User: What chemical problem does this site pose for a binder?

Expert: It mixes two kinds of surface. The target, a DUF3575 domain-containing protein from FCB group bacteria, offers largely hydrophobic strands beside loops that carry acidic side chains and exposed backbone. A binder has to cover the greasy parts without burying polar groups unpaired. All structures and binding effects here are computed, and none is measured.

User: The binder is a nanobody, numbered sequentially along its chain rather than by an antibody scheme.

Target, possibly one domain of the protein: MRKSPEEVTGKAARYRTDKTHNRRNSMRTAITILILLTAVSFAEEFNRHSFSIAFMPYPEAYRYPDVAYEYAFTKNDAIGFSTTLGVVNRFAYTRKIGYFCLAAGIGYASANLDIDDATRLYTVTAEYRQSFGDNFYTKLVAGGLFASDLPEDMPWIPILQLGFGYGF

Starting nanobody: QVQLVETGGGLVQPGGSLRLSCTASGFQMGARALTWYRQAPGKQRELVAVISIVHGAPNYTDSVRGRFTISRDNTKNMVYLQMNSLKPEDTAVYYCNVRVQVSWGQGTQVTVSS

The two are predicted to dock like this:
Amino acid sequence: MRKSPEEVTGKAARYRTDKTHNRRNSMRTAITILILLTAVSFAEEFNRHSFSIAFMPYPEAYRYPDVAYEYAFTKNDAIGFSTTLGVVNRFAYTRKIGYFCLAAGIGYASANLDIDDATRLYTVTAEYRQSFGDNFYTKLVAGGLFASDLPEDMPWIPILQLGFGYGF
Amino acid sequence: QVQLVETGGGLVQPGGSLRLSCTASGFQMGARALTWYRQAPGKQRELVAVISIVHGAPNYTDSVRGRFTISRDNTKNMVYLQMNSLKPEDTAVYYCNVRVQVSWGQGTQVTVSS
């Protein structure tokens, strides 16, 4: 029976008298915690959807903004799709950790929509989002982009983006 | 398929500047990485700079960082390499490249000499 943090800790100490019983109780406890975490996540009020637009803030690259949609399946976890004019397409998972989000993505870039000629992309980024009101935010994105068409001795390039989003 | 033509090389004194151009045909600049390489006599071809249109900033090899600037003009389907504060060690044939299907051009000779 798990009713308090002290009981959870105390129950671990009492499991030493039945090793098979202790393993089954640990599994039941883990399943129960997972169910409770899932239920808490679904009950929380937060913006489930967002659209955003972002650009790199230097003259050589900012002309083609990245447009993204993101779905938050928990308050801290989201998946998203972003595109730059259909030429670069990316899926990403984003996790909120404290004041920042960490994101990892995979994607493709193809000027002619030919998947056999497409460049594979991988991204690892940190994001800071500043909300104003219930629905709007700005974001600063920094990290690295890895691509199959980058040279072997420079297989990644830095990411820096500024963006604006609307959640609902 | 892809055809790349490098221009803008020449003879320049140390401390001088040159602007290289790369014209691509049969290829949309799109999201693909565009690179400048150079090859000095008797040496292997080495990376100089890379630019991508999406998410990434330009990147440079350490020996040219702060002196060279890669850029692109989307309306002209061209890539540029602005080379400032040139040194004799920058003497090489410069090539641009794209990795959809690797196709090397003739390159453009840059000679930095007194």

What does R32Y, in CDR1, do in the first round?

Expert: It is predicted to be deleterious. The binder's R32 only grazes target residues, including D117 and D149, yet with tyrosine no reliable pose emerges. A bulky, uncharged ring may suit that acidic neighbourhood poorly. The starting design remains the parent, the best so far, on which each round builds.

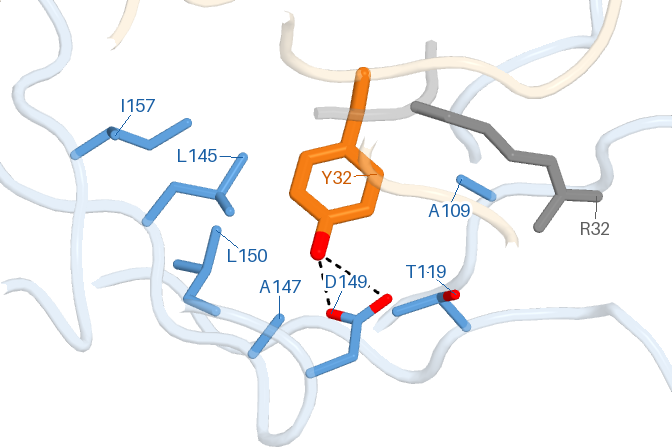
R32Y near target T119, D149 and L150, with the old side chain gray, the new one orange and target residues blue. Each close-up shows one of several predicted models, with close polar atoms joined by dashes; the text goes by what most predictions agree on, which may be fewer bonds.

User: And G30S, in the same loop?

Expert: The replacement is predicted to be neutral and is not kept. Glycine has no stable contact, and serine merely brushes target V87 and A111. The binder's A31 gains packing on S110 and A111, but its H55 loses a hydrogen bond to Q161, so the changes may cancel.

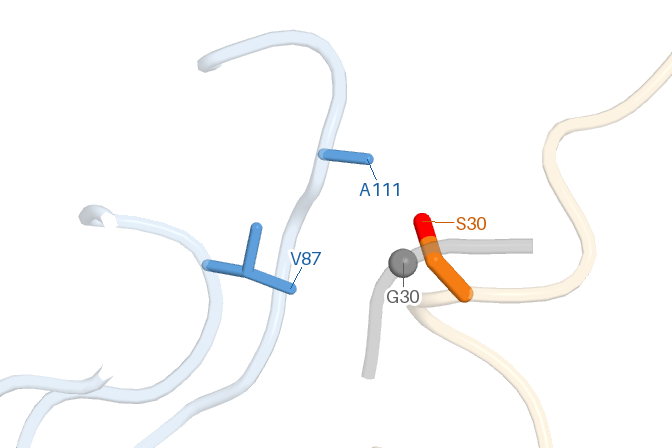
G30S beside target V87 and A111.

User: What about A33T+A57I, spanning CDR1 and CDR2?

Expert: Together they are predicted to be neutral, so the parent stands. T33 hydrogen-bonds to target D149, as the alanine's backbone did, and adds packing. I57 keeps the backbone pairing with P158 and reaches I159 and L160, but loses the hydrogen bond to Y58, while the binder's H55 loses packing on I159 and Q161.

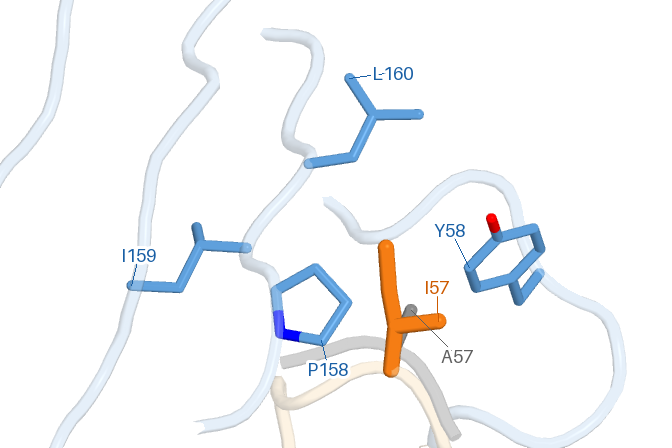
A57I among target Y58, P158, I159 and L160.

User: How does V50S+I53S+R99V fare?

Expert: This set is predicted to be deleterious and gives no dependable pose. In the parent, CDR2's V50 and I53 rest on target M154 and Y64, while CDR3's R99 lies against D149 and hydrogen-bonds to the L150 backbone. Serines offer little hydrophobic surface and valine cannot donate that bond, so any of the three could be responsible.

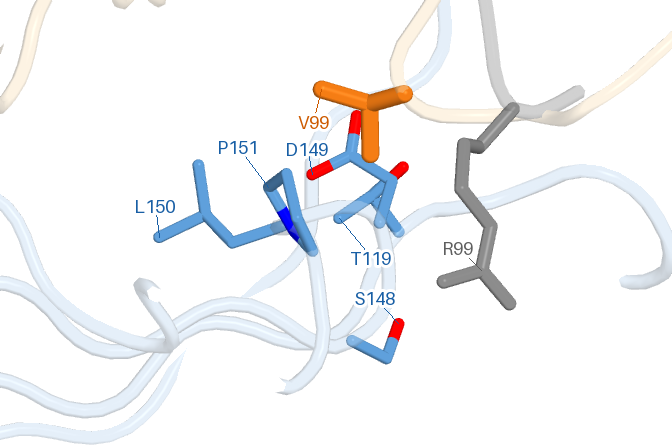
R99V near target D149, L150 and P151, with the variant laid onto the parent's pose.

User: And Q28V+R99V?

Expert: The pair is predicted to be deleterious, again without a trustworthy pose. The binder's Q28, in CDR1, has no lasting target contact, so suspicion falls on losing the arginine, though this round does not isolate it.

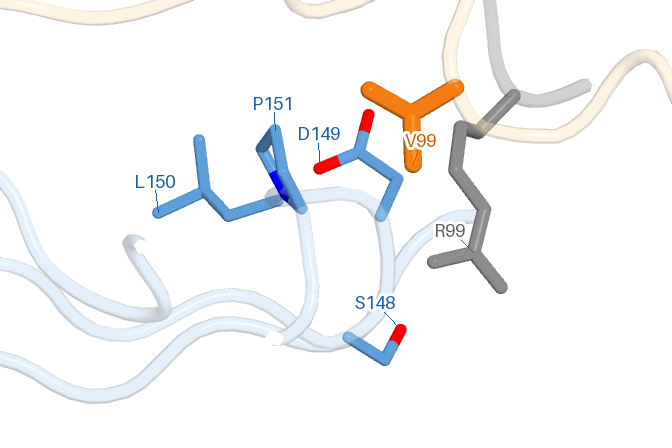
R99V beside target S148, D149, L150 and P151.

User: What happens with A31S+H55P+A57Y?

Expert: The combination is predicted to be beneficial and becomes the parent. The pose shifts. Where A31 barely reached the target, S31 hydrogen-bonds to the backbones of A109 and D117, and through its own backbone to T119. P55 gives up histidine's contacts around L145 and Q161 to sit on Y64 and T84. Y57 trades alanine's backbone bonds to Y58 and P158 for packing on M56, L145 and I157. A small hydroxyl suits exposed backbone and rings suit greasy surface, but the credit cannot be divided.

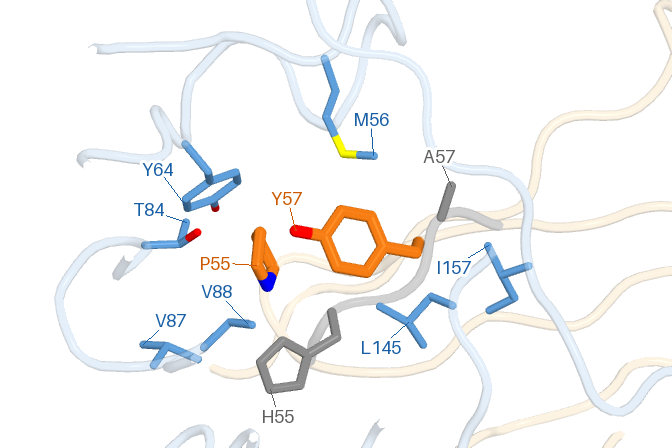
H55P+A57Y near target M56, Y64, T84, L145 and I157, with the old binder laid onto the variant's pose.

User: What follows from T35E+N59R+R99Y?

Expert: It is predicted to be strongly deleterious, leaving no credible pose. The parent's R99 bonds to the target's S148 and L150 backbones and forms a salt bridge with E152, which tyrosine cannot do. E35 brings negative charge toward that acidic loop, where threonine just grazed P151. R59 removes an asparagine that packs on M154 and P158 and bonds to the W156 backbone. Each could contribute.

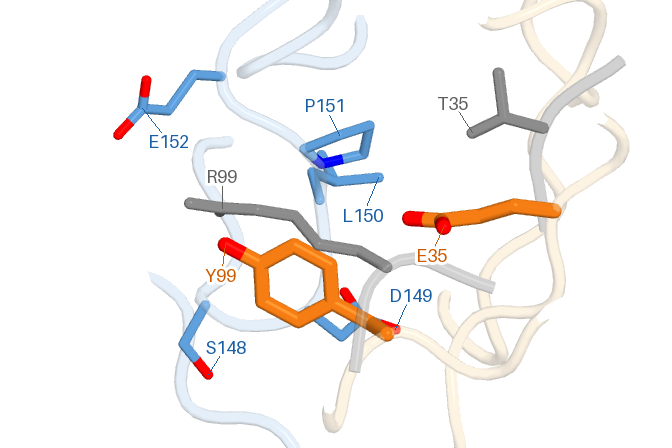
R99Y+T35E by target D149, P151 and E152.

User: Do V50I+Y57H change much?

Expert: They are predicted to be deleterious, and the pose becomes uncertain. The binder's V50 fits against target P151 and M154, where isoleucine might crowd. Histidine is smaller and more polar than Y57 and might cover M56, L145 and I157 less well. Neither is tested alone.

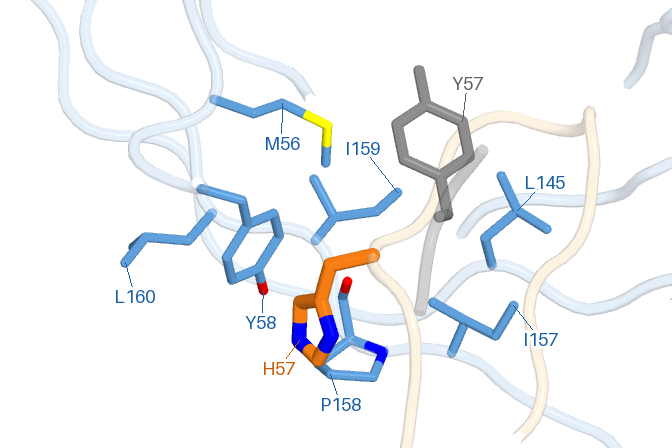
Y57H near target M56, L145 and I157, with the variant laid onto the parent's pose.

User: What does R32H do?

Expert: It is predicted to be neutral and is not carried forward. Arginine's salt bridge with target D117 becomes a hydrogen bond from histidine, with small contact changes elsewhere. A full positive charge seems dispensable here, although the tyrosine result on the earlier parent suggests that not every polar ring fits.

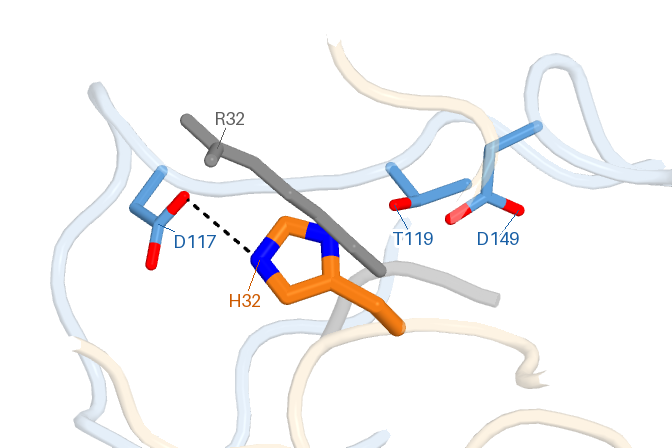
R32H near target D117, T119 and D149.

User: And N59S, in CDR2?

Expert: This replacement is predicted to be deleterious. Serine still touches target M154 but loses asparagine's packing on P158 and its hydrogen bond to the W156 backbone. The shorter side chain probably cannot span the gap.

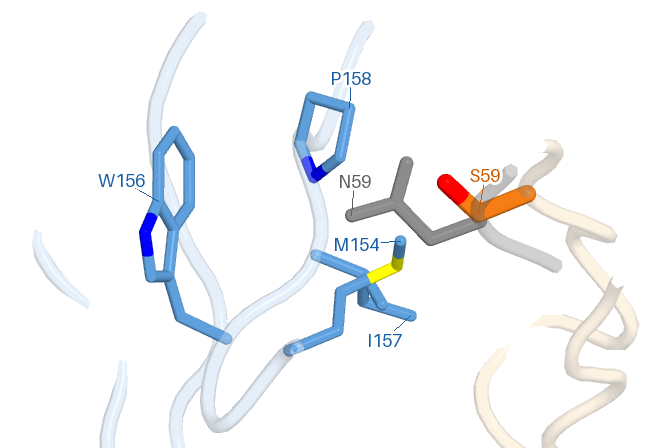
N59S beside target M154, W156 and P158.

User: How about T35N+R99F?

Expert: These are predicted to be deleterious, with no convincing pose. The binder's T35 hardly meets target P151, whereas phenylalanine at 99 forfeits arginine's backbone hydrogen bonds and its salt bridge with E152. That seems the likelier cause, though N35 cannot be cleared.

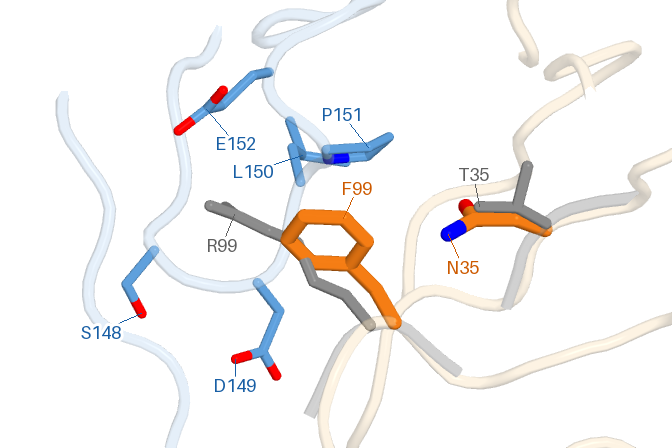
R99F+T35N near target D149, L150, P151 and E152.

User: What is the effect of V54M, in CDR2?

Expert: It is predicted to be beneficial and joins the parent. Valine lay on target V87 and A111; methionine keeps V87 and extends to Y64, T84 and L85. A longer, flexible, nonpolar chain plausibly follows this patch better. The binder's Y57 also gains a hydrogen bond to Q161, while leaving I157.

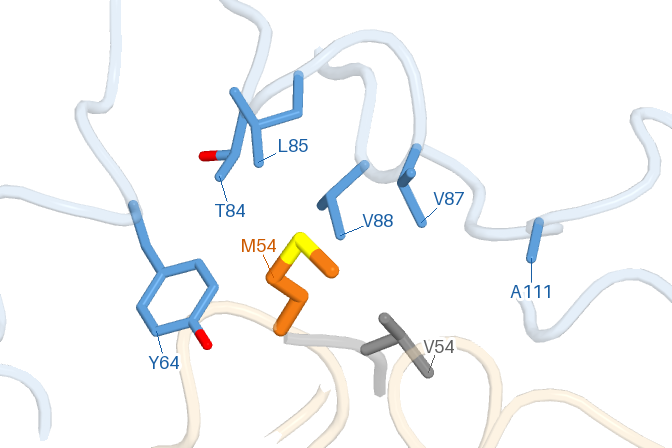
V54M among target Y64, T84, L85 and V87.

User: And G30K+A33P+R99N?

Expert: The trio is predicted to be strongly deleterious. K30 reaches target A111 and N112, where glycine only skimmed V87. P33 packs on D149 and L150 but loses alanine's backbone hydrogen bond to D149, as expected for a residue with no amide hydrogen. N99 no longer holds D149 as arginine did. Weakening the grip on that loop may outweigh the added packing.

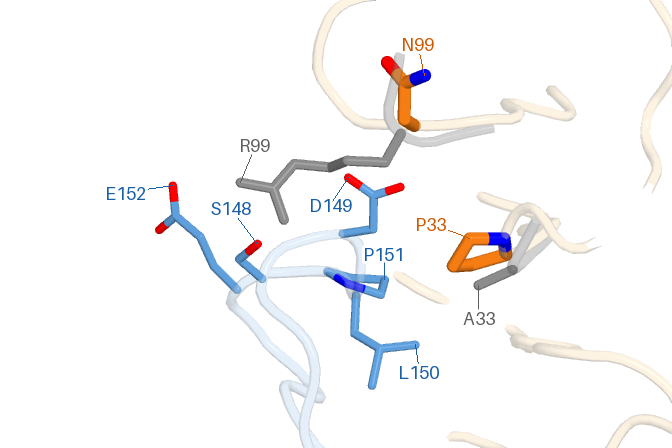
A33P+R99N by target D149, L150 and P151.

User: What does R99L do alone?

Expert: It is predicted to be strongly deleterious, and no reliable pose remains. In this parent, arginine's only steady contact is packing on target D149, which hardly explains so large an effect. Its charge and long reach toward the acidic loop probably matter, an inference that fits every replacement tried at 99.

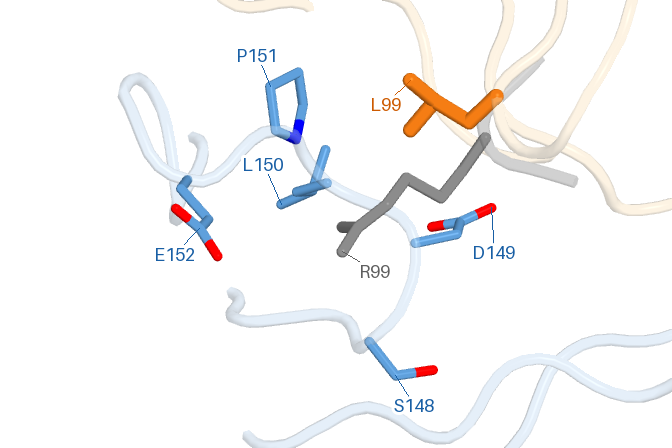
R99L near target S148, D149, L150 and E152.

User: How does G30K+I53P turn out?

Expert: The pair is predicted to be strongly beneficial and becomes the parent. K30 packs on target V87 and A111, presumably through its hydrocarbon stem, where glycine offered almost nothing. P53 keeps isoleucine's contact with A109 but loses V88 and T119, so contacts alone do not explain the gain. Proline may stiffen CDR2 in a useful shape. K30 also appeared in a losing set, and neither replacement is isolated.

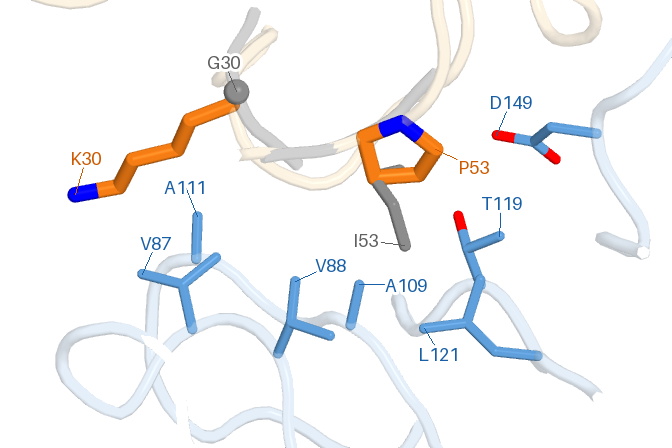
I53P+G30K near target V87, V88, A109 and A111.

User: And P58T, in CDR2?

Expert: That is predicted to be strongly deleterious. The binder's proline packs on target Y58, while threonine only brushes I157 and P158. The binder's M54 also slips off Y64, T84 and L85, suggesting that the proline supports the shape of the whole loop.

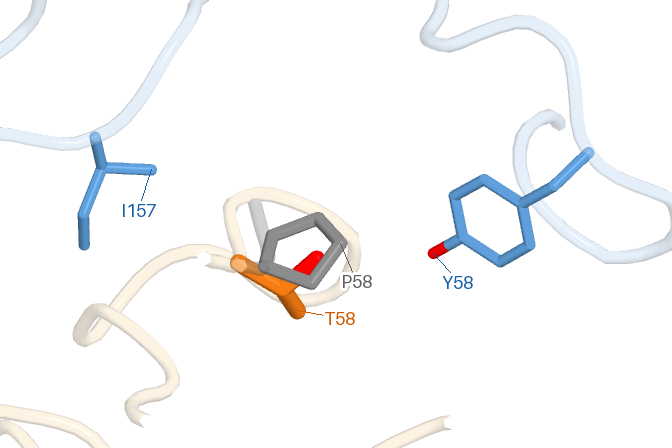
P58T near target Y58 and I157.

User: Which design comes out best overall?

Expert: The one carrying G30K+A31S+I53P+V54M+H55P+A57Y. It is predicted to be far better than the start, with a confidently modelled interface.

Its sequence: QVQLVETGGGLVQPGGSLRLSCTASGFQMKSRALTWYRQAPGKQRELVAVISPMPGYPNYTDSVRGRFTISRDNTKNMVYLQMNSLKPEDTAVYYCNVRVQVSWGQGTQVTVSS

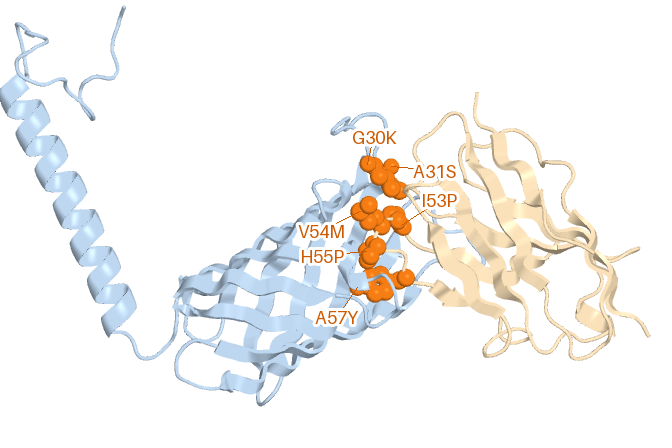
The whole final complex, with the target pale blue, the binder pale orange and side chains that differ from the start as orange spheres.

User: So what does this target want from a binder?

Expert: The predictions favor polar partners for its acidic loops and shaped nonpolar surface elsewhere. On the polar side, they favor arginine at binder position 99 against target S148 to L150, arginine or histidine at 32 facing D117, and asparagine at 59 reaching the W156 backbone.

For packing, they favor a long, flexible methionine at 54 over target Y64, T84, L85 and V87, and proline at 58 against Y58. The binder's L47 and V50 cover P151 and M154. Lysine at 30, serine at 31, prolines at 53 and 55 and tyrosine at 57 complete the interface, though they are supported only in combination.

The predictions argue against an uncharged residue at 99, tyrosine at 32, shortening 59 to serine and swapping proline 58 for threonine. They also give no reason to add contacts at one position at the cost of a hold elsewhere.